# A nanobody against a SEL1-like repeat protein

A phenylalanine was the only aromatic residue at this largely helical site, surrounded by small, aliphatic and polar side chains. The target was a SEL1-like repeat protein from Bradyrhizobium, possibly a single domain of it, and the binder was a nanobody of 115 residues. All structures were predicted, and every verdict on binding was computed from them rather than measured.

Target sequence: MPAIRLFRPLAETGNAKAQHLVGVMYRKGQGVARNSARAFMWLSLAARRGDARAKAELQQVSQAMSPQEISQAGEMVQTCEASNYRACEY

Starting nanobody: QVQLVESGGGLVQAGGSLRLSCAASGFTLSLAVSYWYRQAPGKEREWVAAIRGKGDGIEYADSVKGRFTISRDNAKNTVYLQMNSLKPEDTAVYYCYVIYDGIYWGQGTQVTVSA

The two are predicted to dock like this:
Amino acid sequence: MPAIRLFRPLAETGNAKAQHLVGVMYRKGQGVARNSARAFMWLSLAARRGDARAKAELQQVSQAMSPQEISQAGEMVQTCEASNYRACEY
Amino acid sequence: QVQLVESGGGLVQAGGSLRLSCAASGFTLSLAVSYWYRQAPGKEREWVAAIRGKGDGIEYADSVKGRFTISRDNAKNTVYLQMNSLKPEDTAVYYCYVIYDGIYWGQGTQVTVSA
């Protein structure tokens, strides 16, 4: 079973450590295709909830993203949080 | 706690100028990346300008190059958007986006440019 399937349910409950791990998986392409916008989304959620490693990694990811990718990721974060994690992009 | 307050919008005639401000609290803007975005009625939000870290990463959308200038005053912890030669198509709600330990934005400030 891919590790992301284990952490996704926890990330959807707002668990900051799980959100950080899912974000790292998208950043590095671990068990999923590499996706900077999704990495940014999950790392942002974890960082906002106080995960220090997610904050550092978010800064790194954002420096490599275009302004258009940042805008897209910001809308994904807003949609995910407003839906109480029911409408998050995977 | 991070807060962003946009201001400086209003009604202006075509060819006029406005300066938008985005005052930040809860973090230091020189450690963050700041953006201006805008959203016209019935349209998707679009990127306008960006300023990074030390200020050496300034970028503009093609539609505003030469007319708009993004800047930052570190002493006031505020990002500005100087808008000159305004056109009716610049009418929109303008948002300040900031990336520091997450992505943050304010309520926006309305800019209306009359013909």

Numbering runs sequentially along each chain, without an antibody numbering scheme. Each mutant was built on the current lead and compared with it. The first lead was the starting nanobody, which could not be placed on the target with confidence.

## The CDR1 and CDR3 loops

With the binder's tyrosine 100 changed to threonine, predicted affinity fell. Neither this CDR3 mutant nor its parent had a reliable pose, so contacts could not explain the loss.

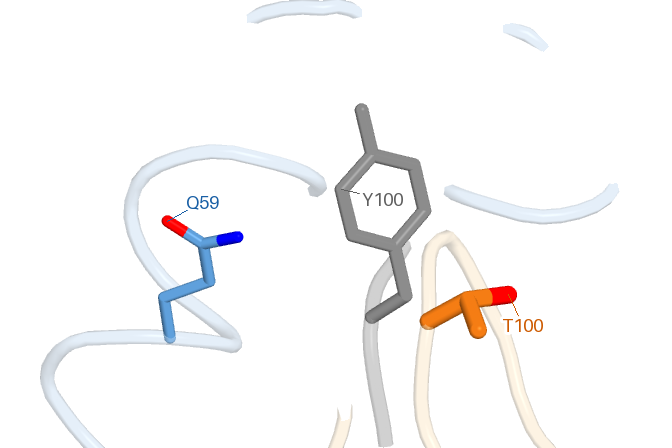
Tyrosine 100 to threonine is shown with target Gln59, with the old side chain gray, the new one orange and the target blue. In every panel, a dashed line is a polar contact in that particular model; a bond that most other predictions lack is treated as absent in the text.

Changing leucine 31 to tyrosine and aspartate 101 to leucine made modelled binding weaker. The pair added a ring to CDR1 and removed a charge from CDR3, but the binder's placement remained uncertain.

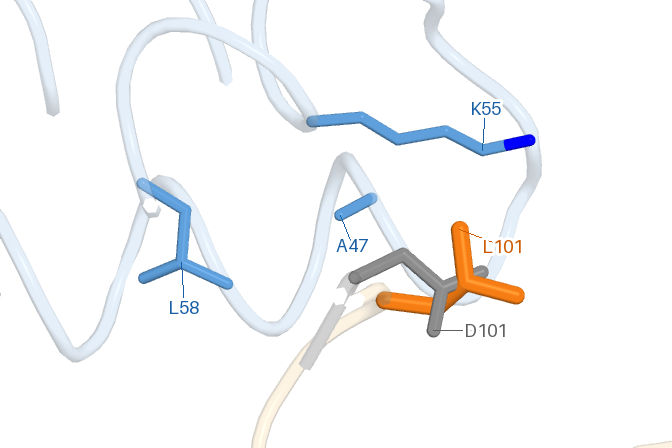
Aspartate 101 to leucine is shown with target Ala47, Lys55 and Leu58.

When tyrosine 100 became glutamine, expected affinity decreased. The flexible amide gave no dependable pose either, and the starting design remained the lead.

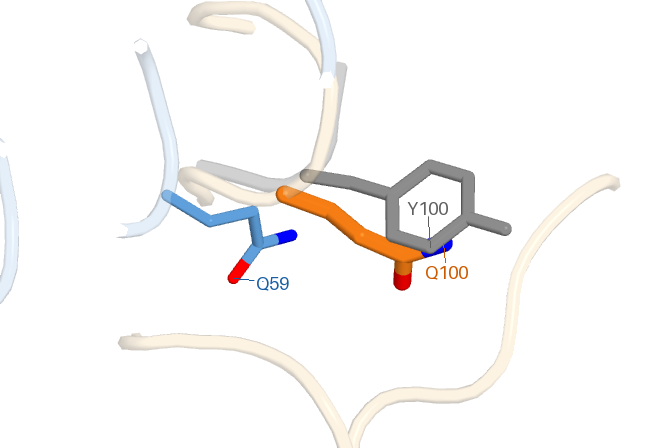
Tyrosine 100 to glutamine is shown with target Gln59.

The binder with valine 33 changed to leucine and serine 34 to isoleucine was a far stronger predicted hit, and became the current lead. A credible pose emerged, with Leu33 resting against target Ser62 and Gln63. Ile34 made no lasting target contact, though it may have helped shape CDR1. The two contributions could not be separated.

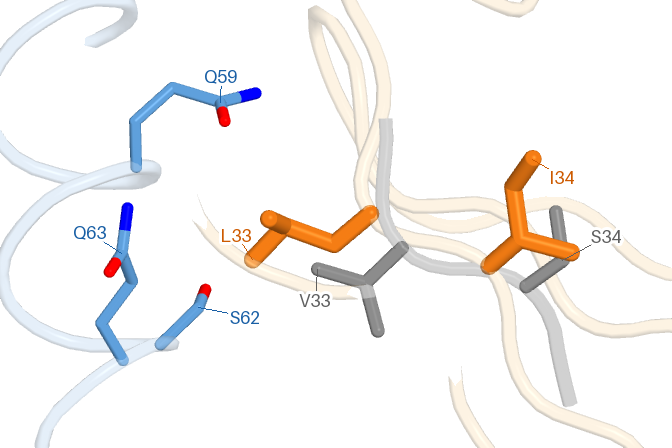
Valine 33 to leucine and serine 34 to isoleucine are shown with target Gln59, Ser62 and Gln63.

## CDR3 around target Phe40, Arg48 and Lys55

Changing aspartate 101 to tyrosine probably impaired binding, according to the prediction. Asp101 had lain against target Lys55 and shared a main-chain hydrogen bond with target Arg48. Tyr101 instead packed against Lys55, Ala56 and Gln59, with its backbone bonded to Gln59. The binder's neighbouring Tyr100 lost its hold on both Lys55 and Gln59, suggesting that the adjacent rings competed for one surface.

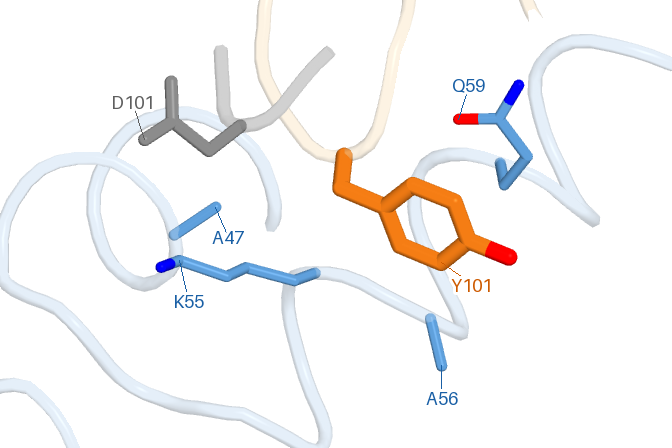
Aspartate 101 to tyrosine is shown with target Ala47, Lys55, Ala56 and Gln59.

Aspartate 101 to glycine, with glycine 102 to aspartate, seemed to diminish computed affinity. Where Gly102 had only grazed the target, Asp102 formed a salt bridge with target Arg48. However, Gly101 traded the backbone bond to Arg48 for one to target Gln59, and the binder's Tyr100 again lost its contacts. The new charge pair apparently did not repay that rearrangement.

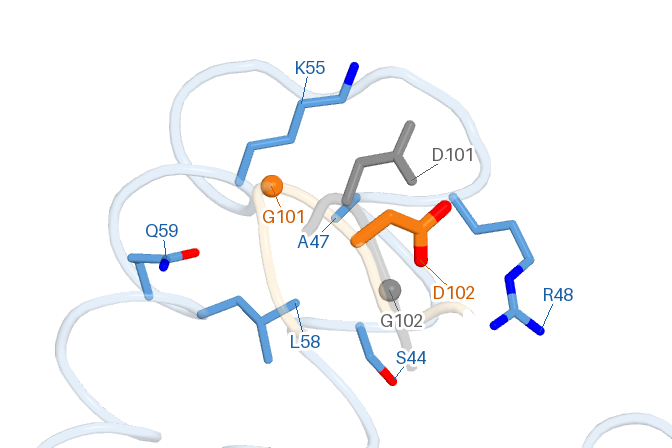
Aspartate 101 to glycine and glycine 102 to aspartate are shown with target Ser44, Arg48, Lys55 and Gln59.

With isoleucine 99 changed to threonine and tyrosines 100 and 104 to phenylalanine, predicted affinity fell. Ile99 had packed against target Phe40, Leu58, Ser62 and Ile70, whereas the smaller, more polar Thr99 kept only Phe40. Phe100 lacked a hydroxyl and lost the hydrogen bond to target Lys55. Phe104 settled against target Arg48 and the binder's Asp101 paired with Lys55, but these gains evidently fell short.

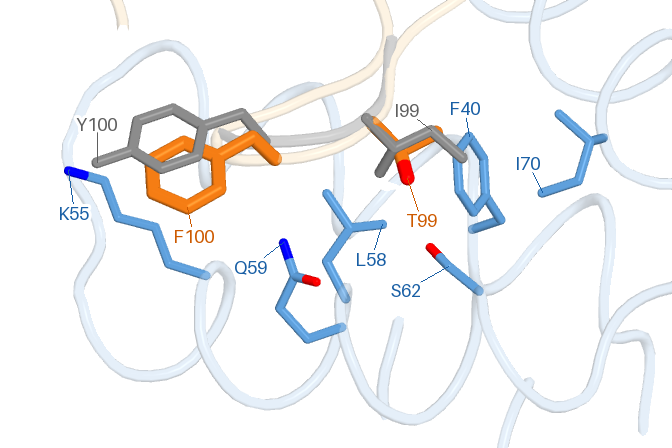
Isoleucine 99 to threonine and tyrosine 100 to phenylalanine are shown with target Phe40, Lys55, Leu58 and Ile70.

Changing isoleucine 103 to arginine made modelled binding much weaker. Ile103 had nestled against target Phe40, Gly74 and Val77, with its backbone bonded to Arg48. The mutant had no trustworthy pose. A long, charged side chain probably suited this nonpolar patch poorly, especially near the target's own arginine.

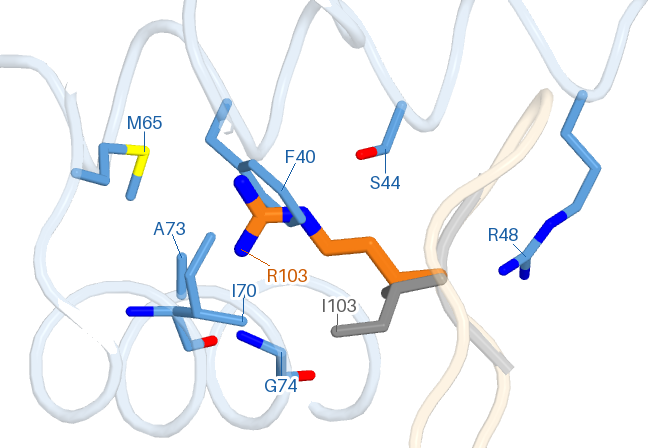
Isoleucine 103 to arginine, laid onto the earlier design's pose, is shown with target Phe40, Arg48, Ile70 and Gly74.

When glycine 102 became asparagine, expected affinity stayed about the same. Asn102 added a hydrogen bond to the backbone of target Arg48, while the binder's Ile99 and Tyr100 lost bonds to target Gln59 and Lys55, respectively. Gains and losses around the interface appeared to cancel, and the lead kept its glycine.

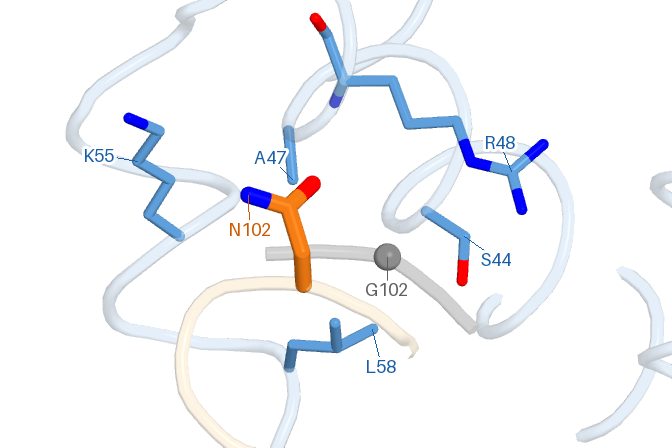
Glycine 102 to asparagine is shown with target Ser44, Ala47, Arg48, Lys55 and Leu58.

The binder with tyrosine 104 changed to tryptophan was a stronger predicted hit, and became the current lead. Tyr104 had only brushed target Arg48, whereas Trp104 packed against it. A broad indole ring is a good partner for arginine's flat, charged end, which may explain the gain. It came despite the loss of a salt bridge between binder Arg45 and target Glu75.

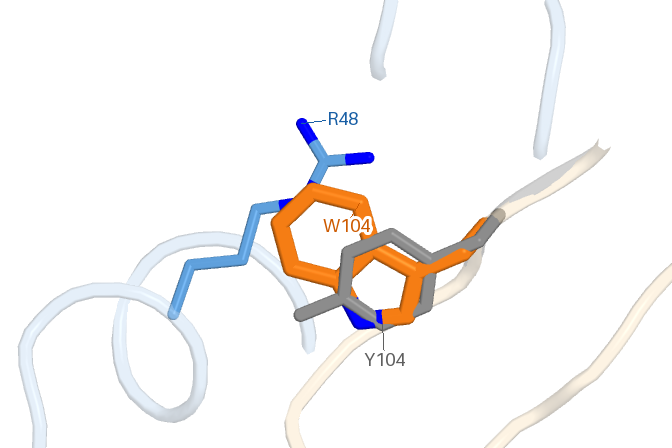
Tyrosine 104 to tryptophan is shown with target Arg48.

## The three loops along the target's helices

Lysine 54 to serine, with isoleucine 103 to leucine, probably impaired binding severely, as modelled. Position 54 in CDR2 made no stable target contact before or after. Leu103 kept target Phe40 and Gly74 and added a backbone bond to Ser44, but lost Val77. Isoleucine's branching may have fitted better, although that modest change in contacts did not explain so large a drop.

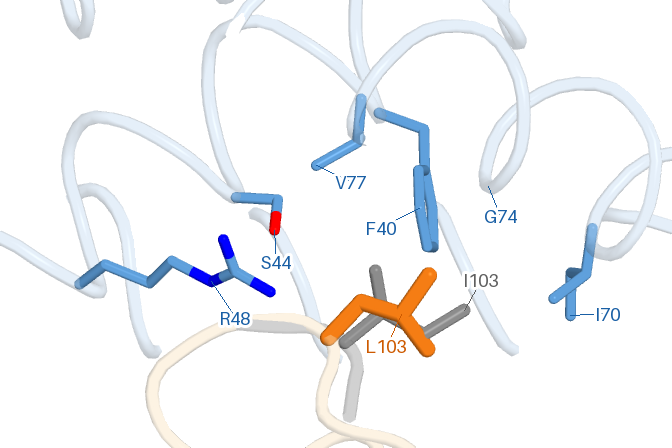
Isoleucine 103 to leucine is shown with target Phe40, Ser44, Gly74 and Val77.

Changing tyrosine 97 to serine, isoleucine 99 to tyrosine and aspartate 101 to methionine seemed to diminish computed affinity sharply. No convincing pose remained. Tyr97 had scarcely reached target Ser71, and Asp101 had bonded to target Arg48 through its backbone. A bulky ring may not have fitted where Ile99 met target Phe40, Leu58 and Ile70, but that substitution was not isolated.

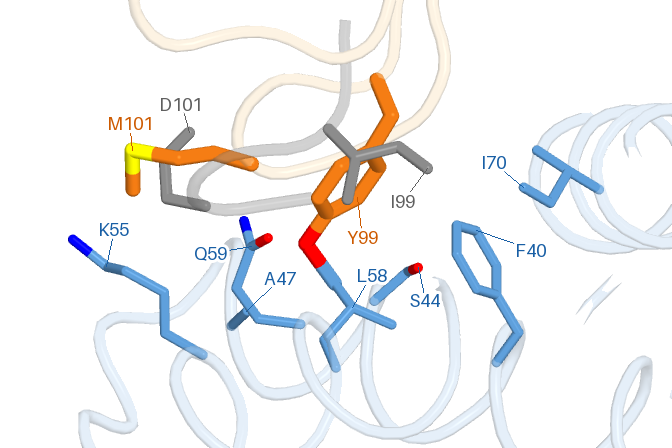
Isoleucine 99 to tyrosine and aspartate 101 to methionine are shown with target Phe40, Lys55, Leu58 and Ile70.

With leucine 31 changed to threonine, arginine 52 to serine and isoleucine 99 to asparagine, predicted affinity fell steeply. The binder could no longer be placed reliably. Leu31 had been marginal, but Arg52 had hydrogen-bonded to the backbone of target Ser62, Gln63 and Met65. Serine lacked that reach, and asparagine was a polar replacement for the hydrophobic Ile99. Either could have contributed.

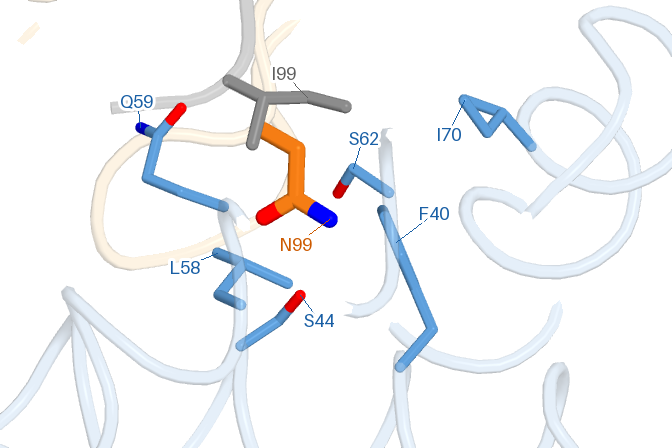
Isoleucine 99 to asparagine, laid onto the earlier design's pose, is shown with target Phe40, Leu58, Ser62 and Ile70.

Aspartate 56 to glycine, isoleucine 103 to leucine and tryptophan 104 to tyrosine together made modelled binding weaker. Neither residue at position 56 engaged the target steadily. Leu103 packed on target Phe40 and Ser44 but lost Gly74 and Val77, while Tyr104 let go of target Arg48. Both losses were consistent with earlier mutants at these positions.

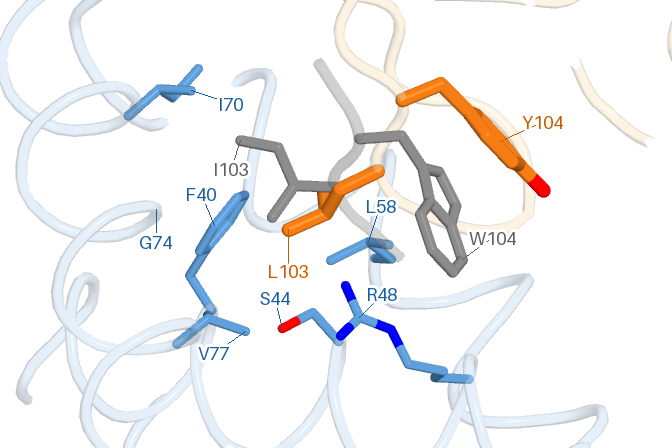
Isoleucine 103 to leucine and tryptophan 104 to tyrosine are shown with target Phe40, Arg48, Gly74 and Val77.

When tyrosine 100 became threonine in the current lead, expected affinity decreased greatly. Tyr100 had packed against target Lys55 and hydrogen-bonded to it, whereas the short Thr100 only skimmed that region. The binder's Asp101 and Trp104 also lost their contacts with target Arg48, and Ile103 lost target Val77. With nothing replacing the ring, the whole loop seemed to loosen.

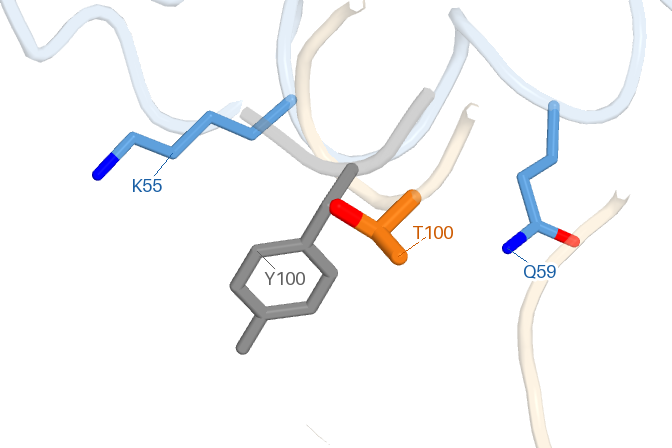
Tyrosine 100 to threonine is shown with target Lys55 and Gln59.

The binder with arginine 52 changed to lysine, glycine 102 to serine and tryptophan 104 to phenylalanine was a weaker predicted hit. Lys52 kept the charge but none of arginine's bonds to the target backbone, suggesting that those depended on the forked guanidinium group. Ser102 gained a hydrogen bond to target Arg48, while Phe104 lost its packing there.

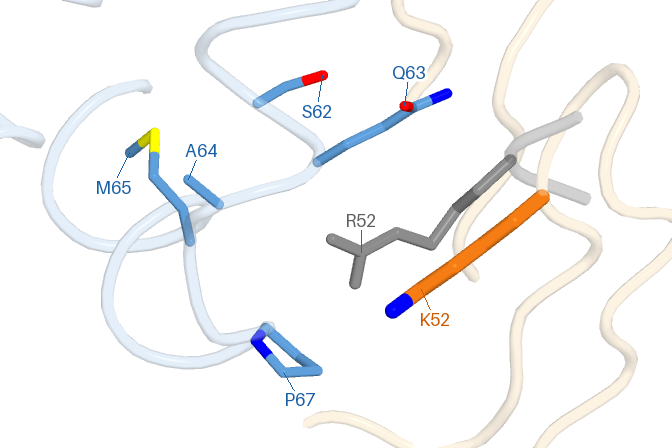
Arginine 52 to lysine is shown with target Ser62, Gln63 and Met65.

## CDR1 and CDR3 near target Lys55, Gln59 and Pro67

Changing tyrosine 35 to proline, aspartate 101 to phenylalanine and tryptophan 104 to aspartate probably impaired binding badly, according to the prediction. The mutant lacked a dependable pose. It had given up both the ring that covered target Pro67 and Ile70 and the ring against target Arg48. Proline might also have distorted the binder's strand, so no single cause could be assigned.

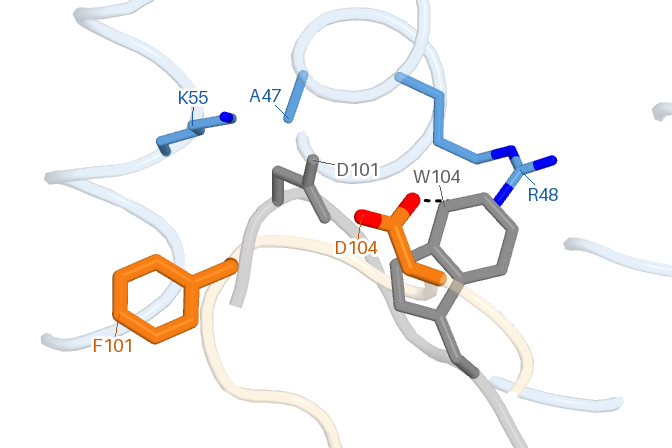
Aspartate 101 to phenylalanine and tryptophan 104 to aspartate are shown with target Ala47, Arg48 and Lys55.

Leucine 31 to threonine, tyrosine 100 to threonine and aspartate 101 to tyrosine together seemed to enhance computed affinity, and this mutant became the current lead. Thr31 bonded through its backbone to target Gln59, which Leu31 had only grazed. Thr100 made light contact, while Tyr101 gave up Asp101's bond to target Arg48 and packed against Ala47, Gly50 and Lys55.

Each of these CDR3 substitutions had lowered predicted affinity alone. In combination, the smaller Thr100 may have made room for a ring at 101 to take over at target Lys55. The share due to Thr31 was unknown, and tyrosine 101 had been tested alone only before Trp104 was present.

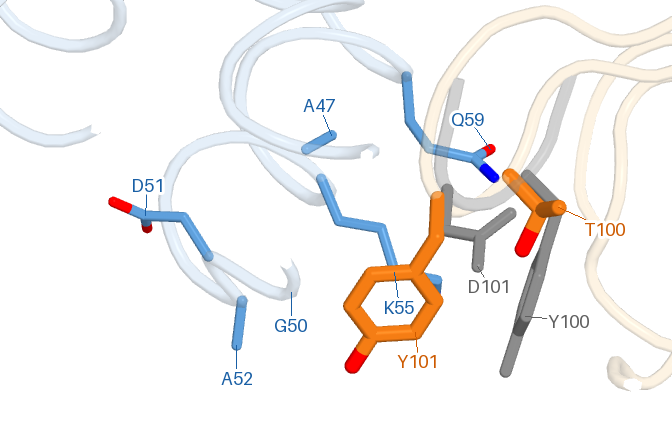
Aspartate 101 to tyrosine and tyrosine 100 to threonine are shown with target Ala47, Gly50, Lys55 and Gln59.

With tyrosine 35 changed to alanine and glycine 53 to lysine, predicted affinity fell sharply. No reliable pose survived. Alanine was too small to cover target Pro67 and Ile70 as Tyr35 had, and lysine added bulk where Gly53 had just reached target Gln63. Either change could have been responsible.

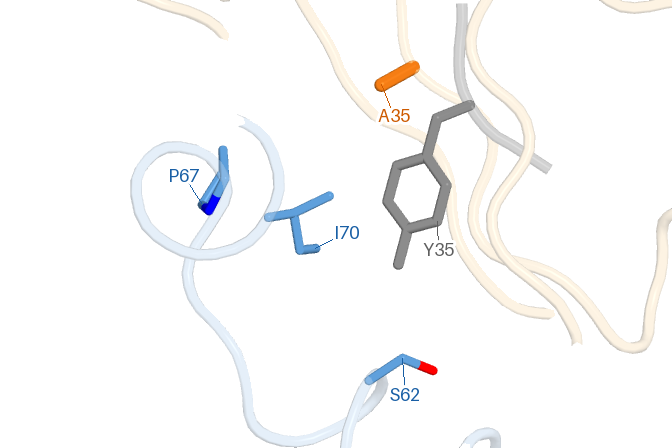
Tyrosine 35 to alanine is shown with target Ser62, Pro67 and Ile70.

## The whole interface

The best design overall carried Thr31, Leu33, Ile34, Thr100, Tyr101 and Trp104. It had a confidently modelled interface and was predicted to bind far better than the starting nanobody.

Final nanobody: QVQLVESGGGLVQAGGSLRLSCAASGFTLSTALIYWYRQAPGKEREWVAAIRGKGDGIEYADSVKGRFTISRDNAKNTVYLQMNSLKPEDTAVYYCYVITYGIWWGQGTQVTVSA

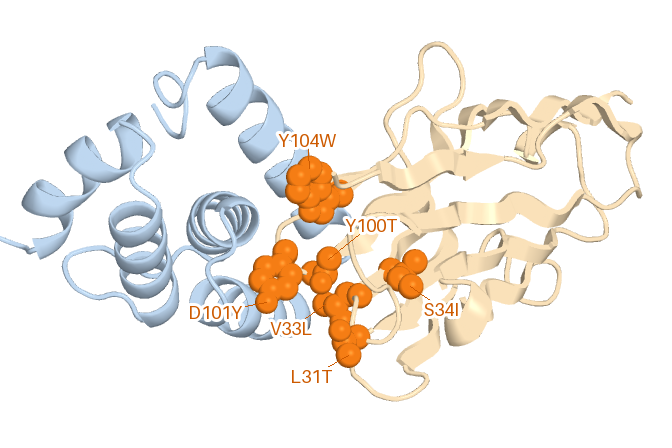
The final complex is shown with the target pale blue, the binder pale orange and the side chains that differ from the start as orange spheres.

The predictions favored branched hydrophobic side chains around target Phe40, with binder Ile99 extending to Leu58 and Ile70, and binder Ile103 to Gly74 and Val77. They favored tryptophan at 104 against target Arg48, and one tyrosine at target Lys55, best supplied by Tyr101 beside a small Thr100. Leu33 and Ile34 were favored as a pair, although neither was among the final design's main contacts.

Binder Tyr35 covered target Pro67 and Ile70, while framework Tyr37 and Trp47 also met Pro67, and Trp105 met target Gly74 and Gln78. Binder Arg52 bonded to the backbone of target Gln63 and Met65, and the backbones of binder Thr31 and Ile99 bonded to target Gln59.

The predictions disfavored arginine at binder position 103, tyrosines at both 100 and 101, and threonine at 100 with no ring beside it. Mutants that replaced Tyr35, Arg52 or Ile99, or put leucine at 103, also fared worse, though always with other substitutions present. An added salt bridge or hydrogen bond was not enough to raise predicted affinity when the surrounding contacts were lost.